# A nanobody at the edge of a strand: binding an Aquimarina lipoyl-domain protein

The surface our nanobody covers is an exposed β-strand and the loops beside it. Two tyrosines, a methionine and a proline offer places to pack, while several glutamates give the site an acidic flank. It belongs to our target, a lipoyl-binding domain-containing protein from Aquimarina.

Here is the target: METQEEKIMKELIKMPSAMEEPMRIGDICHLRNSKVKKGDIIIIIESENYYMEIEAPINGLIQYNVEKNQLVMTGDLLCTIDKEQDIRI

And here is the starting nanobody: QVQLQESGGGLVQPGGSLRLSCAASGSIDGAEQVGWYRQVPGKERELVATIDKGGIKIFADSARGRFTISRGNAKNTVYLQMNNLKPEDTAVYYCWSLWLGGGITDTWGQGTQVTVSS

The two are predicted to dock like this:
């Protein structure tokens, strides 16, 4: 479930259109609740002959909604990235 | 409509690196996909790496962990960085772009030879 506050602070990363579907999650590249930087590879998605690199579009804390070997199709939610406030303790 | 010209191919020893460059005669910002295919004589061209309008990158599994693809800042260049080259990477490498609008059209470069041999 998505709230207005979550949309403002949260980036949804969905399975993009690909030439071959379904594809399989090959790698979950970071630990849950870990920090990622824009451009970091966060998920590898595979088919028999090809693979796709998904990069983080923003800095933040990553949460995965898929697991290794899970089949995915266009539009499936892969992960979310929570943009942190600049104030840190 | 745009013309594509590859450079950077050559002879390299196994384990070596090469960077291929593709220069377009105009902006390729509007292309649906841009990237690289390769062809071994007697075989069909195969995808090596592509990047789409949204920045999604697709690679041949045989290139895993060894190749990267990027756009240049000038919006008319595409690069293929090839590391840890193997003899089976020997091929003619073609720059390629895909365009949508009234139909699907491809544009190809002339090709650059990459030879990996000791």
């Amino acid at each position: 479930m998505e709230t207005q506050e979550e949309k403002i602070m949260k980036e949804l990363i969905k399975m993009p259109s690909a030439m071959e579907e379904p594809m399989r999650i090959g790698d979950i590249c970071h630990l849950r609740n870990s920090k990622v930087k824009k451009g970091d590879i966060i998920i590898i998605i595979e088919s028999e002959n090809y693979y796709m690199e998904i990069e983080a579009p923003i800095n933040g804390l990553i949460q995965y909604n898929v697991e290794k070997n899970q089949l995915v199709m266009t539009g499936d939610l892969l992960c979310t990235i929570d943009k942190e406030q600049d104030i840190r303790i | 409509q745009v013309q594509l010209q590859e450079s950077g191919g050559g002879l390299v020893q196994p384990g070596g690196s090469l960077r291929l460059s593709c220069a377009a005669s105009g902006s390729i910002d509007g292309a649906e996909q841009v990237g690289w295919y390769r062809q071994v004589p007697g075989k069909e061209r195969e995808l090596v790496a592509t990047i789409d309008k949204g920045g999604i990158k697709i690679f041949a599994d045989s290139a895993r962990g060894r190749f990267t693809i990027s756009r240049g800042n000038a919006k008319n260049t595409v690069y293929l960085q090839m590391n840890n080259l193997k003899p089976e990477d020997t091929a003619v490498y073609y720059c390629w772009s895909l365009w949508l609008g009234g139909g699907i059209t491809d544009t190809w470069g002339q090709g650059t030879q990459v030879t990996v041999s000791s």

Every structure we discuss is predicted, and every outcome is computed from its interface rather than measured. Numbering runs sequentially along each chain, without an antibody scheme.

At the start, the binder's CDR2 lies along the target strand. Binder Lys57, Phe59 and the framework residue Asp61 form backbone hydrogen bonds with target Glu53, Tyr51 and Asn49, respectively. Binder Leu47, Ile56 and Ile58 together cover target Pro16, Tyr50 and Met52. Salt bridges join binder Lys57 to target Glu55, and binder Arg64 to target Glu46.

All mutations are in the binder, and we compare each variant with its parent, the best design so far.

## 1. Gly55Asn and Lys57Arg

We begin with Gly55Asn and Lys57Arg, and predicted affinity rises. Arginine keeps lysine's backbone bond to target Glu53 and its salt bridge to target Glu55. Asparagine grazes both glutamates, where glycine had no steady contact. Either mutation could be responsible, and both go into the new parent.

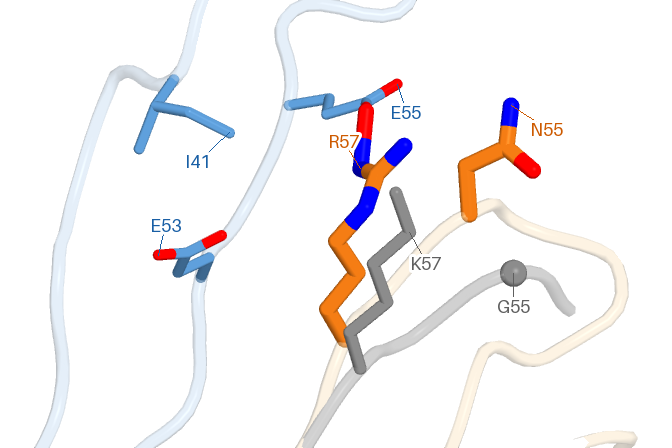
Lys57Arg and Gly55Asn near target Ile41, Glu53 and Glu55, with old side chains gray, new ones orange and target residues blue. Dashes in these pictures mark polar contacts in a single prediction; the discussion ignores those that don't recur across predictions.

## 2. Asn55Leu and Phe59Trp

Asn55Leu with Phe59Trp is expected to hurt badly. In the parent, Phe59 rests against target Tyr51 and Glu53, but this variant cannot be placed reliably on the target, so we have no new contacts to read. Tryptophan may be too bulky, though the leucine could also contribute. We keep the parent.

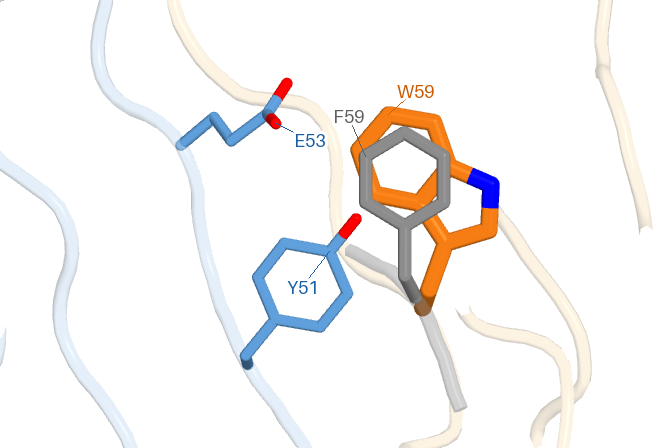
Phe59Trp beside target Tyr51 and Glu53.

## 3. Asn55Arg and Phe59Asn

With Asn55Arg and Phe59Asn, the nanobody is far less likely to bind, by the model. Again no dependable arrangement emerges. A small polar amide would probably be a poor substitute for a ring lying against target Tyr51, but we cannot separate that from the arginine's effect. Neither is kept.

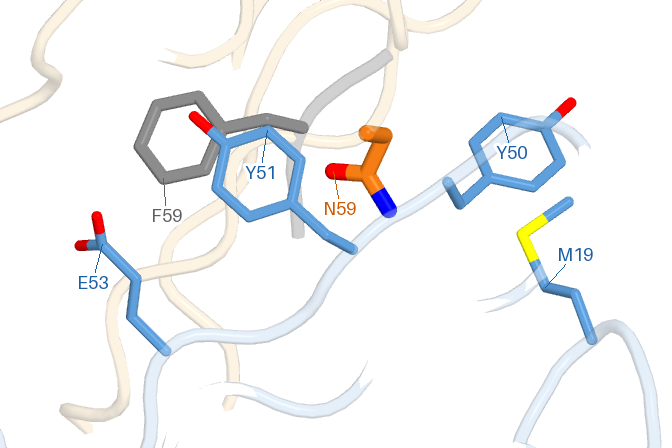
Phe59Asn, laid onto the parent's pose, with target Met19, Tyr50, Tyr51 and Glu53.

## 4. Glu32Asp and Gly54Asp

Next come Glu32Asp and Gly54Asp, and the variant is far superior by the score. Neither binder position, 32 in CDR1 or 54 in CDR2, touches the target steadily before or after, so the contacts do not explain this. Replacing glycine might restrain CDR2 in a useful shape, but that is conjecture. Both mutations are carried forward.

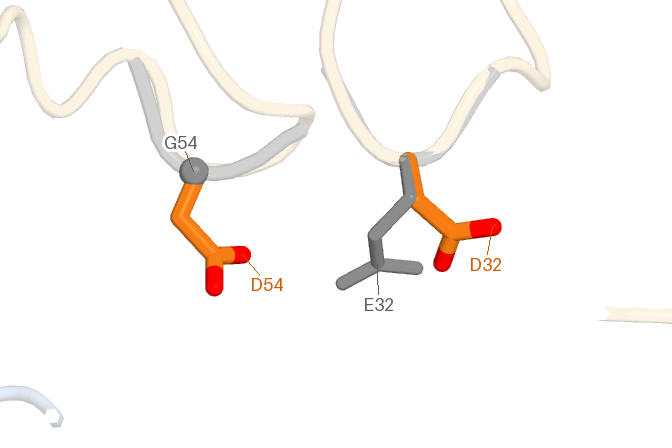
Glu32Asp and Gly54Asp, with no target residue close enough to draw.

## 5. Asn55Asp and Arg57Asn

When Asn55Asp is paired with Arg57Asn, predicted affinity falls sharply. Binder Asn57 keeps the backbone pairing and hydrogen-bonds to target Glu53 and Glu55, but the salt bridge is gone. Binder Asp55 gains packing and a backbone bond with target Glu55, while bringing negative charge close to it. The likely lesson is that added hydrogen bonds do not make up for unfavorable charge here. The parent stays.

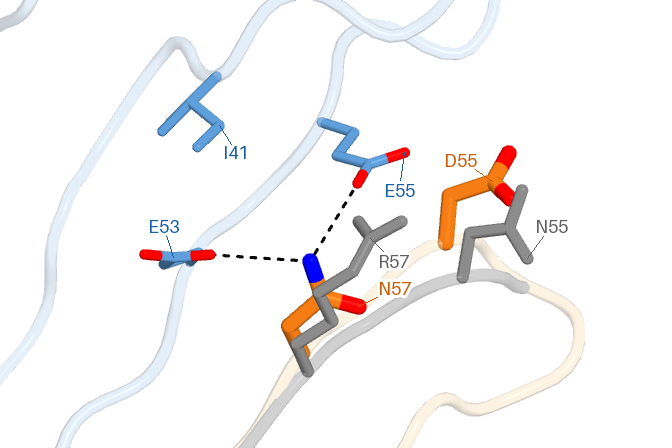
Arg57Asn and Asn55Asp alongside target Ile41, Glu53 and Glu55.

## 6. Asn55Lys and Phe59Ile

The variant carrying Asn55Lys and Phe59Ile is inferior by the score. Lysine, like asparagine, only brushes target Glu53 and Glu55, forming no salt bridge. Isoleucine retains the backbone bond and packing partners of binder Phe59, and binder Arg57 adds packing against target Glu55. With so little changed, we can only suspect that a branched side chain fits less well than a flat ring. We drop both.

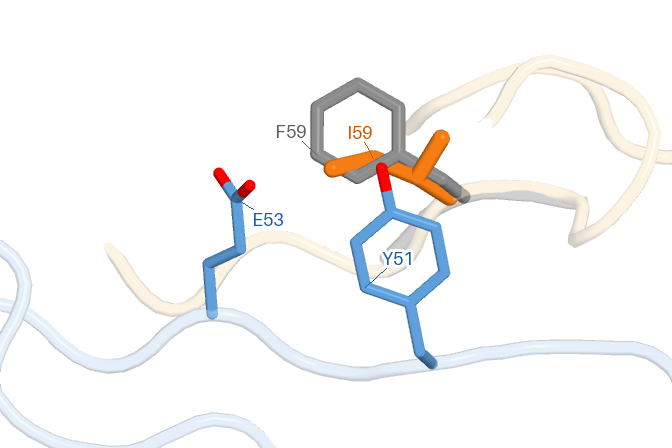
Phe59Ile next to target Tyr51 and Glu53.

## 7. Ile58Phe and Phe59Ile

Ile58Phe and Phe59Ile swap neighboring side chains, and the swap is expected to hurt. Binder position 58 stays on target Met52 but trades target Tyr50 for Met19. Position 59 keeps its partners, and binder Arg57 even gains a salt bridge to target Glu53 and packing on Glu55. Phe59Ile is shared with the previous variant, which makes it a suspect without isolating it. The parent stands.

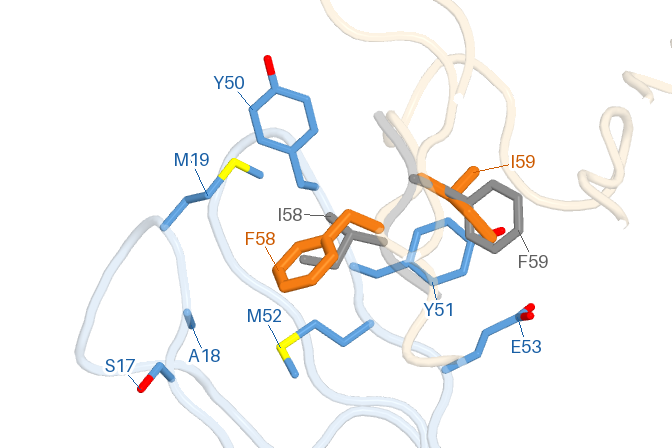
Phe59Ile and Ile58Phe among target Met19, Tyr50, Tyr51, Met52 and Glu53.

## 8. Ile56Gln and Arg57His

Ile56Gln plus Arg57His makes binding less likely, by the model. Glutamine lies against target Ile54, whereas isoleucine lay against target Pro16. Histidine keeps the backbone pairing, packs against target Glu53 and hydrogen-bonds to it and Glu55, but makes no salt bridge. Losing either the nonpolar contact or the positive charge could account for the decline, and we keep neither mutation.

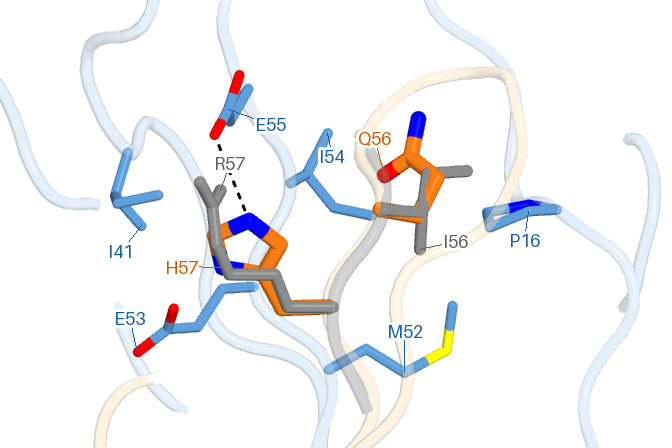
Arg57His and Ile56Gln with target Pro16, Glu53, Ile54 and Glu55.

## 9. Arg57Phe and Phe59Val

Now take Arg57Phe and Phe59Val: predicted affinity falls steeply. The model finds no trustworthy placement, so we reason from the parent. One mutation removes the charge that pairs with target Glu55, and the other shrinks the side chain covering target Tyr51. Both losses plausibly matter, and the variant is set aside.

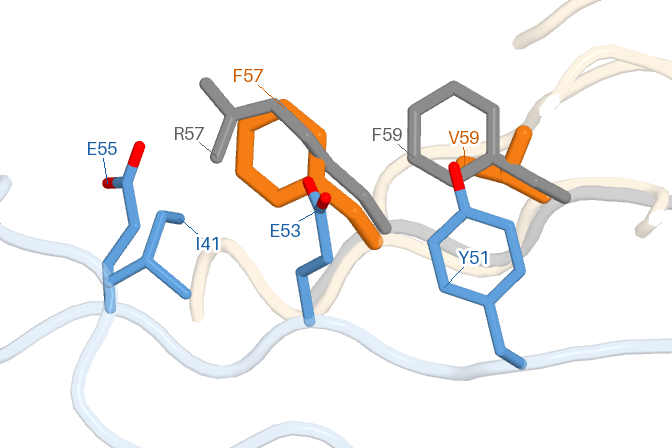
Arg57Phe and Phe59Val near target Ile41, Tyr51, Glu53 and Glu55.

## 10. Ile56Glu and Arg57Ala

By the score, Ile56Glu with Arg57Ala is far inferior. Its position on the target is too uncertain to yield contacts. An acid replaces the nonpolar residue that met target Pro16, and alanine cannot form a salt bridge with target Glu55. A more negative CDR2 probably suits this acidic strand poorly. The parent remains.

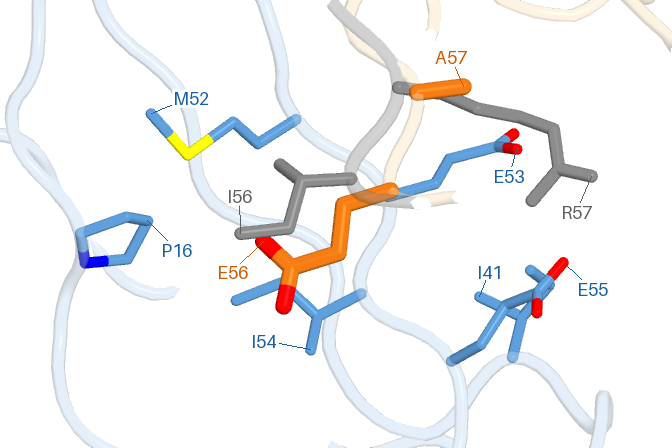
Ile56Glu and Arg57Ala, overlaid on the parent's pose, with target Pro16, Met52, Glu53 and Glu55.

## 11. Arg57His and Phe59Tyr

Together, Arg57His and Phe59Tyr are expected to hurt. Tyrosine reproduces phenylalanine's backbone bond and its packing on target Tyr51 and Glu53. Histidine holds the backbone too, but offers target Glu55 a hydrogen bond in place of a salt bridge. Since histidine is mostly uncharged at neutral pH, lost charge is the likelier cause. Neither goes forward.

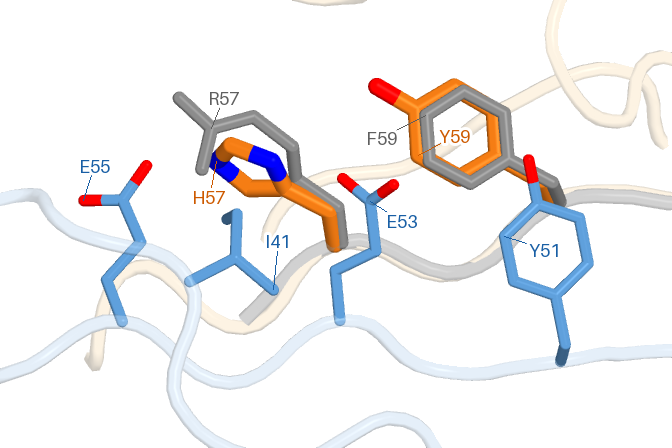
Phe59Tyr and Arg57His beside target Ile41, Tyr51, Glu53 and Glu55.

## 12. Ile56Gly and Phe59Trp

Ile56Gly and Phe59Trp leave the nanobody much less likely to bind, by the model. No reliable complex is predicted. Glycine removes the side chain that touched target Pro16 and may loosen the backbone. Tryptophan has now fared badly with different companion mutations, which suggests limited room near target Tyr51. We return to the parent.

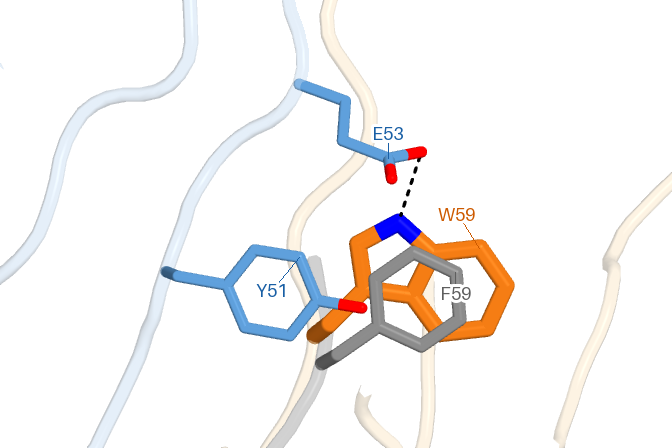
Phe59Trp with target Tyr51 and Glu53.

## 13. Ile58Arg and Phe59Tyr

With Ile58Arg and Phe59Tyr, predicted affinity is essentially unchanged. Arginine gives up target Tyr50, stays against target Met52 and adds a hydrogen bond to the backbone of target Ser17, perhaps an even trade. Tyrosine again preserves phenylalanine's contacts. Both seem tolerated, although opposing effects could be cancelling, and the parent is retained.

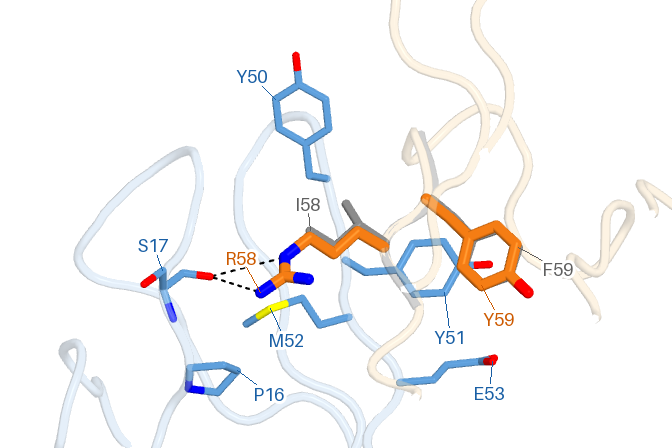
Phe59Tyr and Ile58Arg among target Ser17, Tyr50, Tyr51, Met52 and Glu53.

## 14. Ile56Val and Arg57Leu

Combining Ile56Val and Arg57Leu gives a variant inferior by the score. Valine keeps contact with target Pro16 and adds target Met52 and Ile54. Leucine maintains the backbone bond to target Glu53 and packs against it, but loses the salt bridge to target Glu55. Extra nonpolar contact apparently cannot replace that charge pair, and both mutations are dropped.

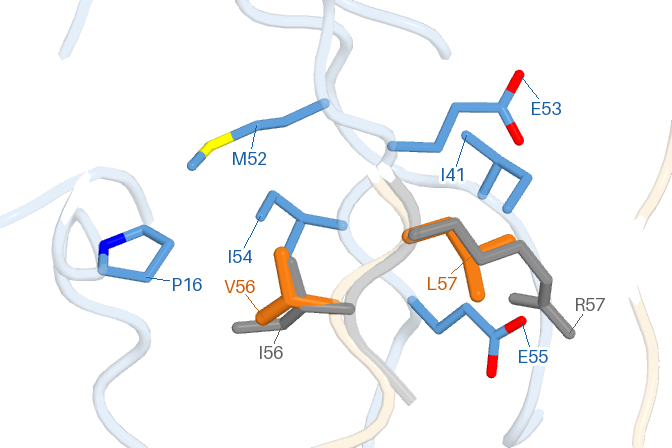
Arg57Leu and Ile56Val near target Pro16, Met52, Glu53, Ile54 and Glu55.

## 15. Asp52Leu and Leu98Glu

Asp52Leu in CDR2 and Leu98Glu in CDR3 are, as a pair, expected to help. Neither position contacts the target steadily in parent or variant. The difference appears at binder Asn55, which now packs against target Glu55 and hydrogen-bonds to its backbone, extending the strand pairing. This suggests an indirect effect on how CDR2 sits, though we cannot assign it to either mutation. The variant becomes the parent.

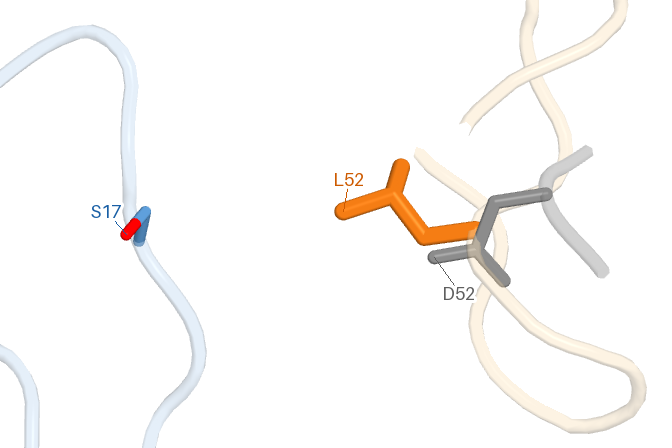
Asp52Leu with target Ser17.

## 16. Gln33Gly and Ile58Thr

Gln33Gly with Ile58Thr is about as likely to bind as the parent, by the model. Binder position 33, in CDR1, has no steady contact either way. Threonine holds target Met52 but loses target Tyr50, and binder Ile56 slips off target Met52. The contacts do not show why these losses cost so little. The parent stays.

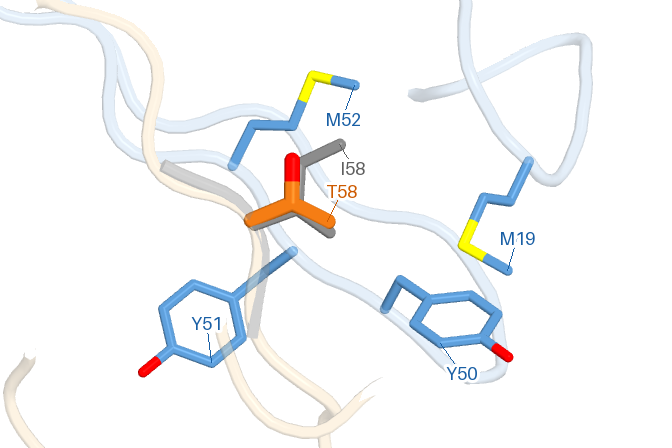
Ile58Thr beside target Met19, Tyr50, Tyr51 and Met52.

## 17. Leu52Ser and Asn55Thr

Leu52Ser and Asn55Thr come out roughly level with the parent by the score. Serine, like leucine, makes no steady contact. Threonine keeps the backbone pairing and packing with target Glu55, loses asparagine's additional hydrogen bond and reaches target Pro57. Meanwhile, binder Ile58 loses target Tyr50. The extended pairing evidently survives without binder Leu52 or Asn55, but neither mutation is adopted.

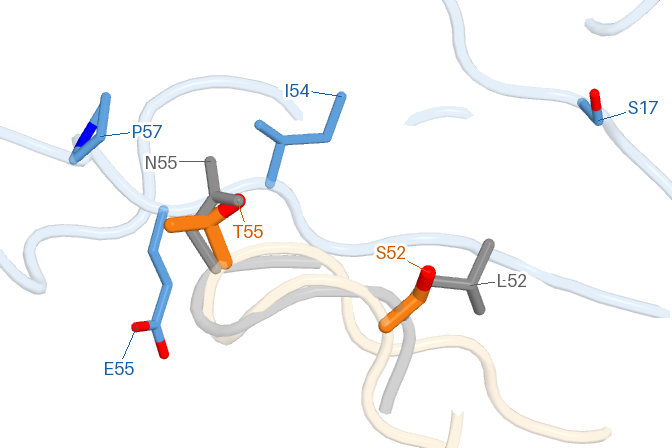
Asn55Thr and Leu52Ser near target Ser17, Ile54, Glu55 and Pro57.

## What this target wants from a binder

The best design overall is variant 15: QVQLQESGGGLVQPGGSLRLSCAASGSIDGADQVGWYRQVPGKERELVATILKDNIRIFADSARGRFTISRGNAKNTVYLQMNNLKPEDTAVYYCWSEWLGGGITDTWGQGTQVTVSS

It carries Glu32Asp, Asp52Leu, Gly54Asp, Gly55Asn, Lys57Arg and Leu98Glu. It is far superior to the start by the score, and its interface is predicted with confidence.

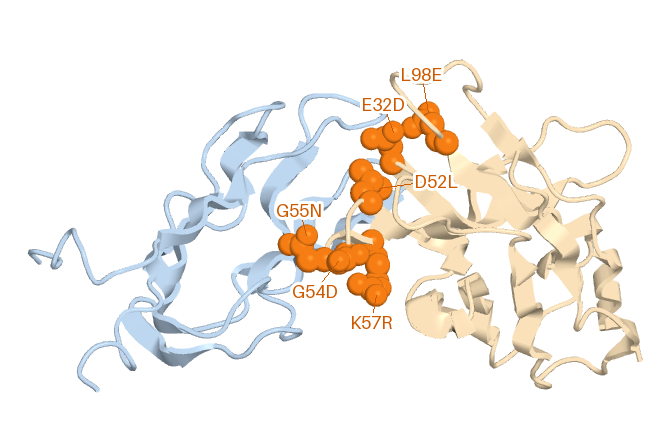
The whole final complex, with the target pale blue, the binder pale orange and side chains that differ from the start as orange spheres.

The predictions favor a binder that pairs with the exposed strand, with the backbone of binder positions 55, 57, 59 and 61 bonded to target Glu55, Glu53, Tyr51 and Asn49. Along that stretch, they favor a positive side chain at binder position 57, here arginine, to meet target Glu55. At binder position 59 they favor phenylalanine against target Tyr51, with tyrosine apparently acceptable.

A small, neutral polar residue such as asparagine or threonine suits binder position 55. Isoleucine at 56 covers target Pro16, while 58 seems more forgiving, accepting arginine or threonine against target Met52. In the binder's framework, Leu47 lies on target Met19 and Tyr50, and Arg64 pairs with target Glu46, though neither is varied here. Positions away from direct contact also deserve attention, since the largest predicted gain comes from them.

Because the mutations come in pairs, each of these preferences is an inference. With that caution, the predictions argue against removing the positive charge at binder position 57, placing an acid at 55 or 56, stripping the nonpolar side chain from 56, or replacing the ring at 59 with tryptophan or a nonaromatic residue.